# Side-chain replacements in a minibinder against a Chloroflexota glutaredoxin family protein

Target sequence (possibly one domain of the protein): MMQVTLYSKPGCMLCDELKAILTELQAELDELELTINERNIEADAEDFARYRYLIPVLDLEEGGLLYPPHTWATVRNALIAAHRQAS

Starting binder, 79 residues: NNLFGMPYSPKELRQILKEDYLSFSIDIVEKKRSNAQSEYDEIKEDIDNGEGNEAAEVMLAIHKIALEVYDEALEELSQ

Structure prediction before any mutation:
Amino acid sequence: MMQVTLYSKPGCMLCDELKAILTELQAELDELELTINERNIEADAEDFARYRYLIPVLDLEEGGLLYPPHTWATVRNALIAAHRQAS
Amino acid sequence: NNLFGMPYSPKELRQILKEDYLSFSIDIVEKKRSNAQSEYDEIKEDIDNGEGNEAAEVMLAIHKIALEVYDEALEELSQ
């Protein structure tokens, strides 16, 4: 079971791209049992101040934070590396 | 751990984005360019209005590089 948090906001097109990548990888890497938790930074003033220019940000917990740009390859490698660290 | 969470050098960023688009159709590259342009314009407006910060400047530079890569890709794919 691997949980990640996607920091985003409504209308963020790059966030939509990362979410699509994560959904594809969730299906491809089913052994990770990936759970994607999405957080709207507009709902929390501290999140907004911290991430307003950095979204989409992917929080891999033990794997750290992943900042743009996001590609299928870089996200896939980061998920695999984070899974290894958690094992 | 994640080496991939660190900012990339401009050379590394260009390579990463080029490898990404080599598998895409023109329509996908056009959409990615449009998305990068939208984010660039939003950040640029904030910076021009005196509201940006260091993260805004870094991300503006990243999106500018992305736009350059996608323009090159669209020129190549249209031949």
């Amino acid at each position: 079971m691997m949980q990640v948090t996607l920091y985003s906001k409504p209308g963020c097109m790059l966030c939509d791209e990362l979410k699509a990548i994560l959904t594809e990888l969730q299906a491809e890497l089913d052994e990770l049992e990936l759970t994607i938790n999405e957080r709207n930074i507009e709902a929390d003033a501290e999140d907004f101040a911290r991430y307003r220019y950095l979204i989409p940000v992917l929080d891999l917990e033990e794997g750290g934070l992943l900042y743009p740009p996001h590609t299928w390859a870089t996200v896939r490698n980061a998920l695999i590396a984070a899974h290894r660290q958690a094992s | 751990n994640n080496l991939f969470g660190m900012p990339y050098s401009p050379k590394e960023l260009r390579q990463i984005l080029k490898e990404d688009y080599l598998s895409f159709s023109i329509d996908i590259v056009e959409k990615k360019r449009s998305n990068a342009q939208s984010e660039y314009d939003e950040i640029k407006e904030d910076i021009d209005n005196g509201e940006g910060n260091e993260a805004a400047e870094v991300m503006l530079a990243i999106h500018k590089i992305a736009l350059e890569v996608y323009d090159e890709a669209l020129e190549e794919l249209s031949q």

The site includes the target's helical residues M13, L14, E17 and R52 to L54, and a strand and loop running from L65 to T71. The binder faces it with three helices. Every structure and binding outcome here comes from computation, and none from measurement.

## Candidate 1: N1G and A56V

Binder N1, at the chain's start, has no stable target contact, while A56 in helix 3 rests against target Y53. Predicted binding is reduced, and no reliable pose emerges. Valine may crowd Y53, though the glycine's effect cannot be separated.

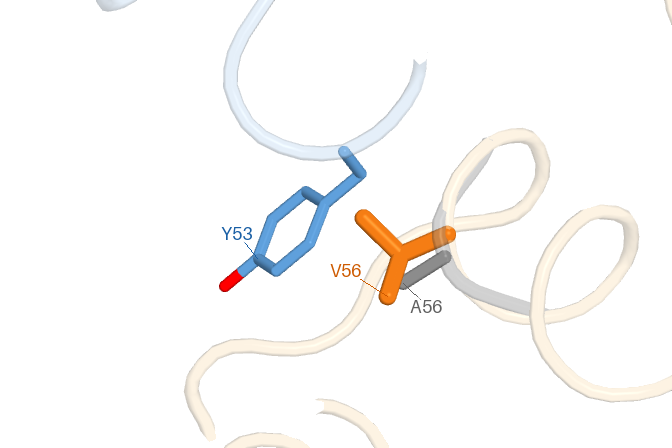
A56V, overlaid on the earlier pose beside target Y53, with the old side chain gray, the new one orange and target residues blue. Each close-up shows one of several predicted models, with close polar atoms joined by dashes; the text goes by what most predictions agree on, which may be fewer bonds.

## Candidate 2: D20I and E51G

In binder helix 1, D20 lies against target T71, and loop residue E51 makes a backbone hydrogen bond with target Y53. This candidate is expected to be a weaker binder. Its placement is uncertain, so neither lost polarity nor added loop flexibility can be singled out.

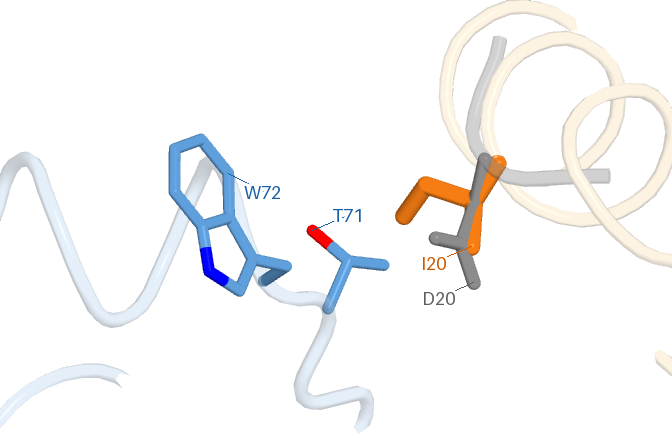
D20I, overlaid on the earlier pose, with target T71 and W72.

## Candidate 3: N35D and E51L

N35 in binder helix 2 contacts target M13 and hydrogen-bonds to target E17. Binder E51 has its backbone bond with target Y53. Predicted binding is essentially unchanged, and the starting design stays. D35 keeps M13 but brings negative charge near E17, while L51 only grazes Y53. Neither original hydrogen bond appears indispensable.

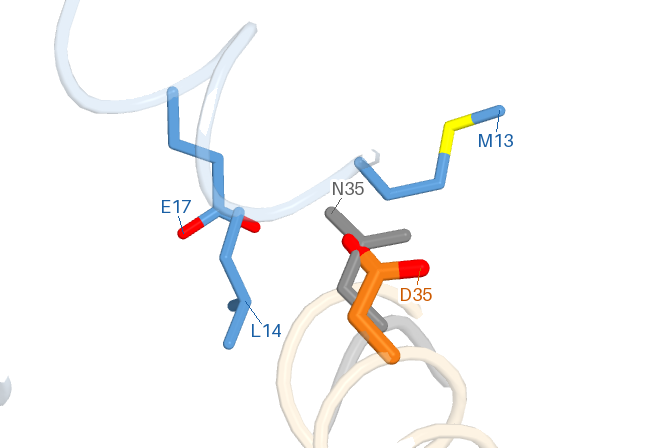
N35D with target M13, L14 and E17.

## Candidate 4: F4P and H63Y

Binder loop residue F4 has no consistent partner, and H63 in helix 3 just reaches target L14. Predicted binding is improved, and both replacements are carried forward. Y63 now lies against L14, plausibly covering this nonpolar side chain with its larger ring. P4 makes no lasting contact but could help by stiffening the loop.

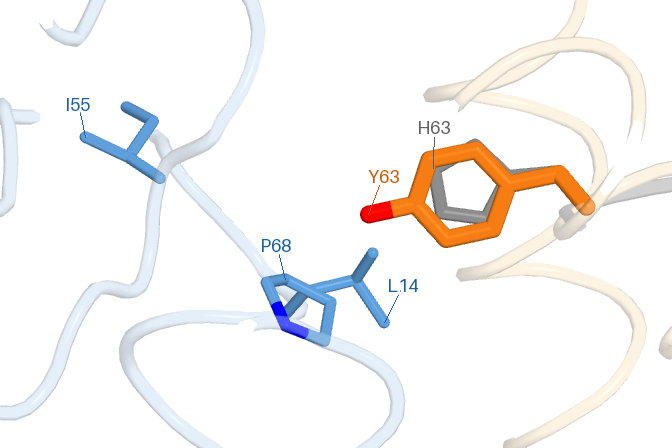
H63Y with target L14, I55 and P68.

## Candidate 5: G52W and A55V

Binder loop residue G52 skims target Y53, and A55 in helix 3 contacts target L54. Against the best design so far, predicted binding is reduced. W52 finds no stable partner, V55 retains L54, and binder E51 gains a salt bridge with target R52. The contacts do not explain the decline, though the loop may need glycine's flexibility.

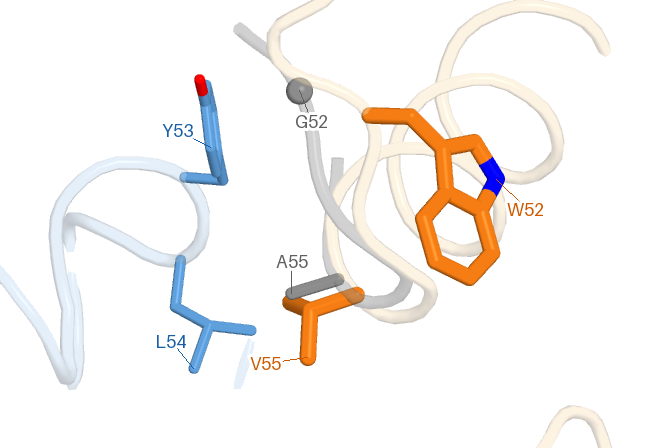
A55V and G52W with target Y53 and L54.

## Candidate 6: K32P and A36V

In binder helix 2, K32 forms a salt bridge with target E17, and A36 brushes target L14. The pair leaves predicted binding about level and is not kept. P32 scarcely reaches E17, V36 remains marginal at L14, and binder Y63 gains target P68. The salt bridge seems dispensable in this setting.

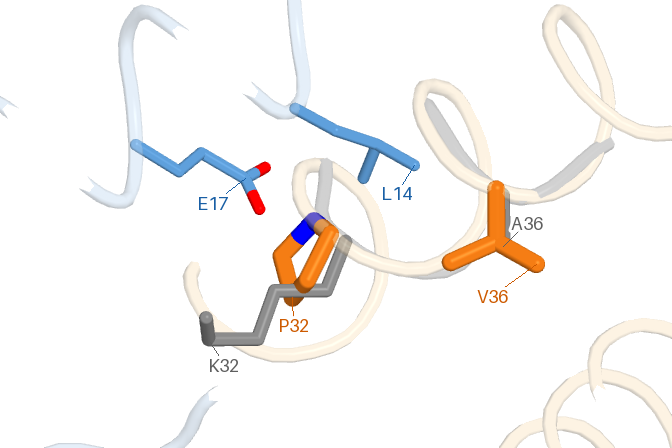
K32P and A36V with target L14 and E17.

## Candidate 7: N35Q and N53R

Binder N35 contacts target M13 and L14 and hydrogen-bonds to target E17, while binder loop residue N53 leans on target Y53. A much weaker binder is expected, with no dependable pose. Position 35 tolerated the similarly sized aspartate, so glutamine's length could be responsible, as could arginine near target R52.

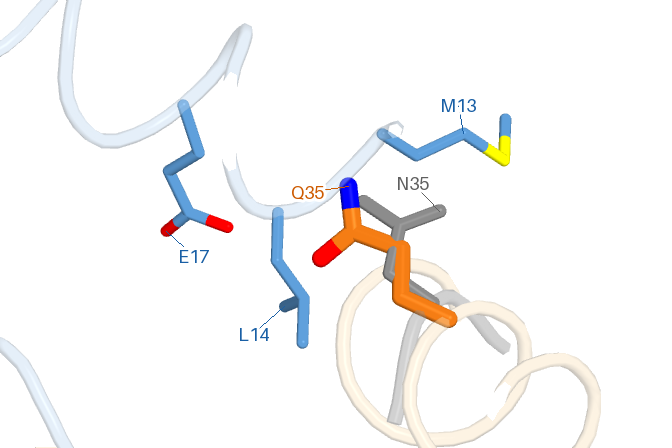
N35Q with target M13, L14 and E17.

## Candidate 8: I16L and Y70L

I16 in binder helix 1 lightly touches target T71 and T74, and Y70 in helix 3 makes no regular target contact. Predicted binding is improved, making this the best design so far. L16 settles against T74, while binder N35 loses its packing with target E17. Leucine's more distant branch point may suit T74, although L70, still without a target partner, could also contribute.

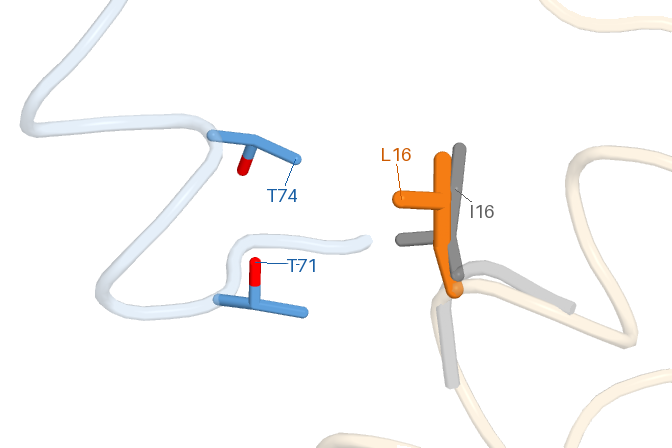
I16L with target T71 and T74.

## Candidate 9: D20S and E51L

Binder D20 rests on target T71, and binder E51 now only grazes target Y53. The candidate is expected to bind more weakly. S20 and L51 keep much the same contacts, leaving the cause unclear. Since E51L was tolerated in candidate 3, suspicion falls on losing the aspartate.

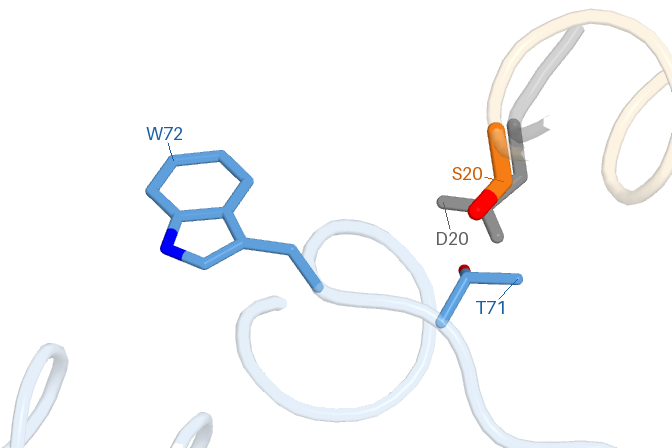
D20S with target T71 and W72.

## Candidate 10: A56M and Y63M

In binder helix 3, A56 contacts target Y53 and Y63 covers target L14. Predicted binding is sharply reduced. M56 still meets Y53, but M63 has no stable contact, and binder A55 loses target L54. Extra bulk at 56 may push the helix away, consistent with candidate 1, while losing the ring may leave L14 less covered.

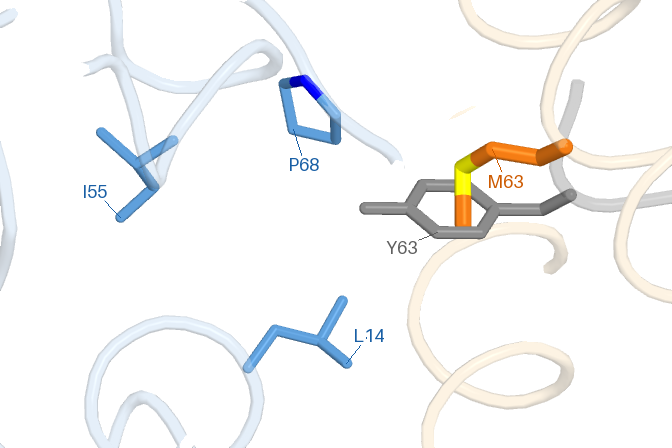
Y63M with target L14, I55 and P68.

## Candidate 11: P4Y and I43E

Binder P4 brushes target Y67, and I43 in helix 2 sits against target Y53. The result is expected to be a far weaker binder, and it cannot be placed reliably. A charged glutamate probably suits the Y53 ring less than isoleucine does, and removing proline may loosen the loop.

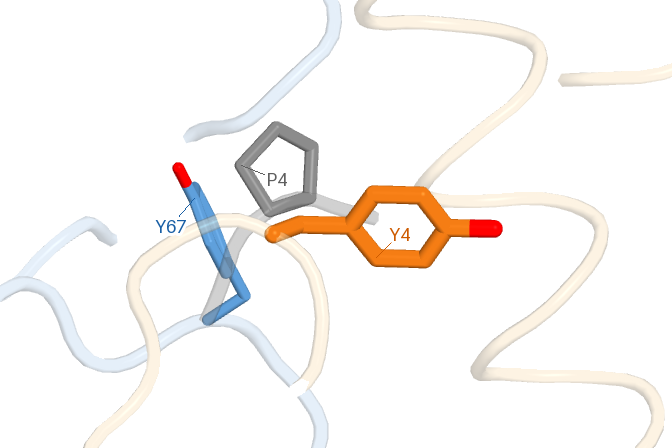
P4Y with target Y67.

## Candidate 12: P4H and K32G

Binder P4 lies at the fringe of target Y67, and binder K32 pairs with target E17. Predicted binding is greatly reduced. Neither new residue holds a target contact, though binder L17 gains target T71. Candidate 6 tolerated losing the salt bridge, so flexibility from removing proline or introducing glycine is a likelier cause.

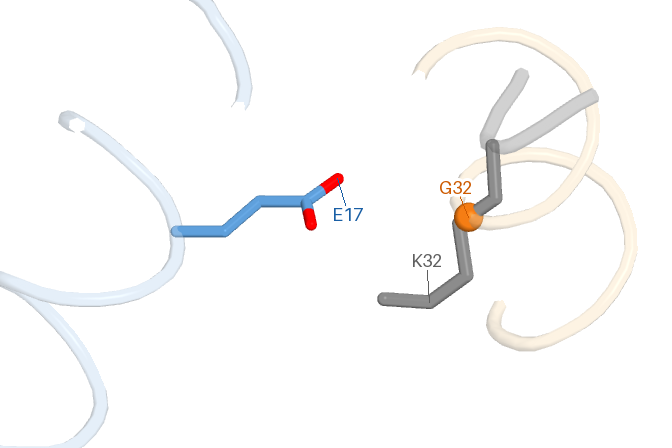
K32G with target E17.

## Candidate 13: Y8A and E42W

Binder loop residue Y8 contacts target T74, and E42 in helix 2 forms a salt bridge with target K9. Little changes in predicted binding, and the pair is not adopted. The pose shifts, with W42 against target R52 and Y53, and A8 just reaching target T71.

Binder L16 gains T71, and binder Y21 hydrogen-bonds to target E17, whose like charge binder D20 now approaches. Binder L17, D20 and E39 lose target P69, T71 and L14, respectively. Gains and losses apparently cancel.

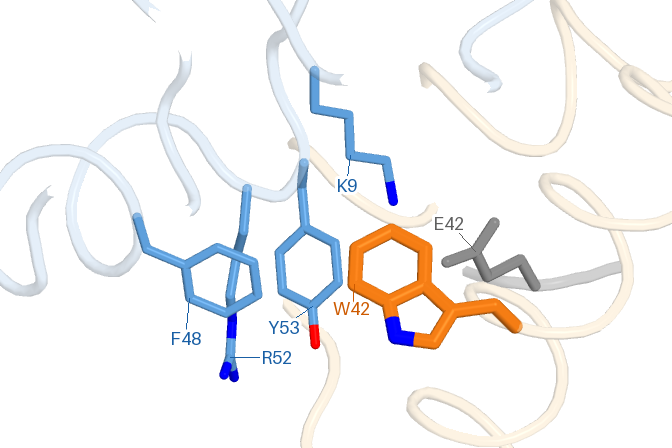
E42W with target K9, F48, R52 and Y53.

## Candidate 14: L3M and M59R

Binder loop residue L3 touches target Y67, and M59 in helix 3 lies against target L54 and P68. Predicted binding is reduced. M3 loses its partner, while R59 contacts target Y53 and hydrogen-bonds to the target backbone at Y53, L54 and I55. These bonds may not repay the lost nonpolar packing and the cost of burying a charge.

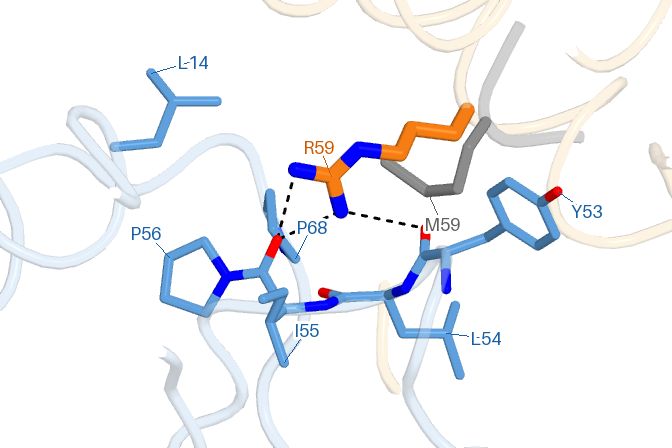
M59R with target L14, Y53, L54, I55, P56 and P68.

## Candidate 15: K31R and I62L

K31 in binder helix 2 skims target M13, and I62 in helix 3 rests on target P69. A much stronger binder is expected, and both replacements are retained. R31 has no stable target contact, and L62 only brushes target P68 and P69, so their own contacts do not explain the gain.

Elsewhere, binder G5 forms a backbone-to-backbone hydrogen bond with target Y67, binder N35 gains target L14, and binder A66 gains P69. The pair may let the binder seat more closely.

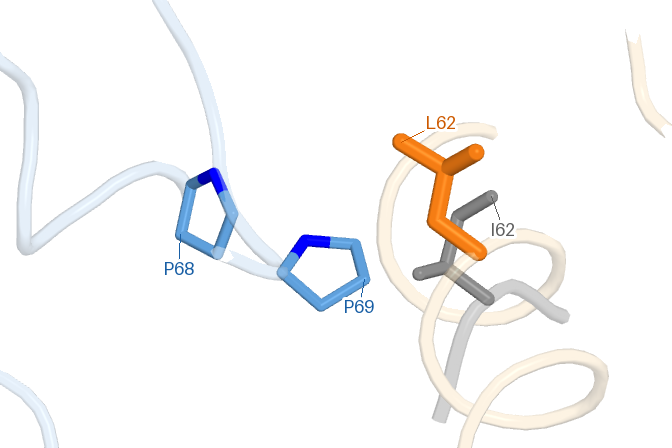
I62L with target P68 and P69.

## Candidate 16: L16I and M59Q

Binder L16 contacts target T74, and binder M59 covers target L54 and P68. Predicted binding is reduced, and the pose shifts. I16 only grazes target T71, while Q59 contacts target Y53 and hydrogen-bonds to the backbone of target I55.

Binder Y8 gains T71, and binder Y21 bonds to target E17, with binder D20's like charge nearby. Binder G5 and Y8 lose their hydrogen bonds to target Y67 and N77, and binder L17 leaves target P69. As with arginine, polarity at 59 may fit poorly, though the reversal at 16 could share responsibility.

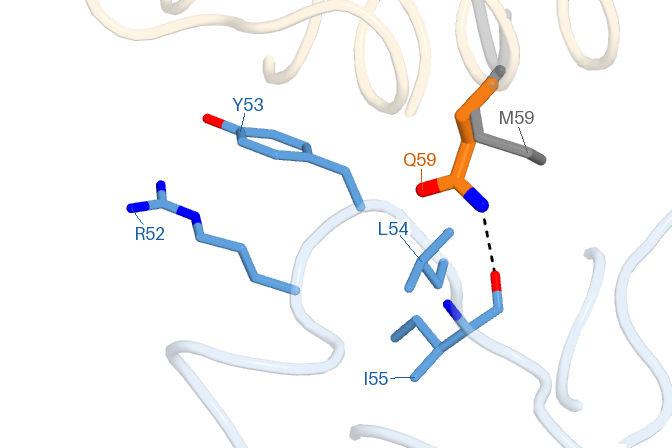
M59Q, with the old binder overlaid on the new pose, beside target R52, Y53, L54 and I55.

## Final design

Candidate 15 is the best overall, carrying F4P, I16L, K31R, I62L, H63Y and Y70L. Its interface is confidently modelled, and its predicted binding is much improved over the start.

Final sequence: NNLPGMPYSPKELRQLLKEDYLSFSIDIVERKRSNAQSEYDEIKEDIDNGEGNEAAEVMLALYKIALEVLDEALEELSQ

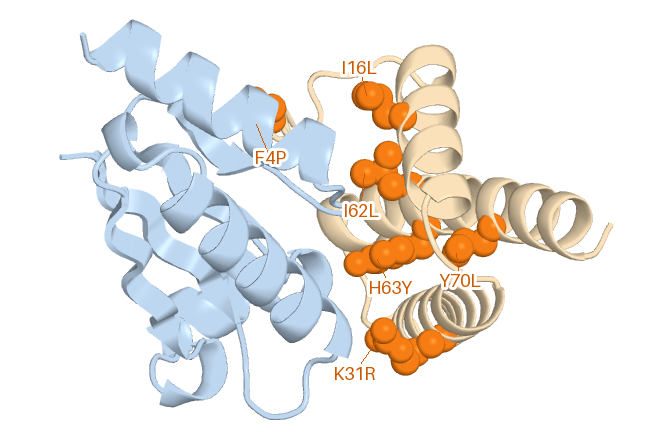
The final complex, with the target pale blue, the binder pale orange and side chains that differ from the start as orange spheres.

## What the predictions favor for this target

The predictions favor nonpolar coverage of target L14, L54, P68 and P69, supplied by binder Y63, M59, A55, L13, L17 and A66. Target Y53 is surrounded by binder I43, N53, a small A56, and D46, which also pairs with target R52. Binder L16 and Y8 cover target T74, D20 meets target T71, and the backbone of G5 bonds to target Y67. Binder P4, R31, L62 and L70 belong to the favored combination despite little direct contact.

Because replacements came in pairs, individual preferences remain inferences. The predictions argue against polar side chains at binder position 59, bulk at 55 or 56, charge at 43, glycine at 32, and giving up P4, D20, G52 or Y63. The binder's salt bridges to target E17 and K9 appear more negotiable, and new polar contacts alone do not ensure better predicted binding.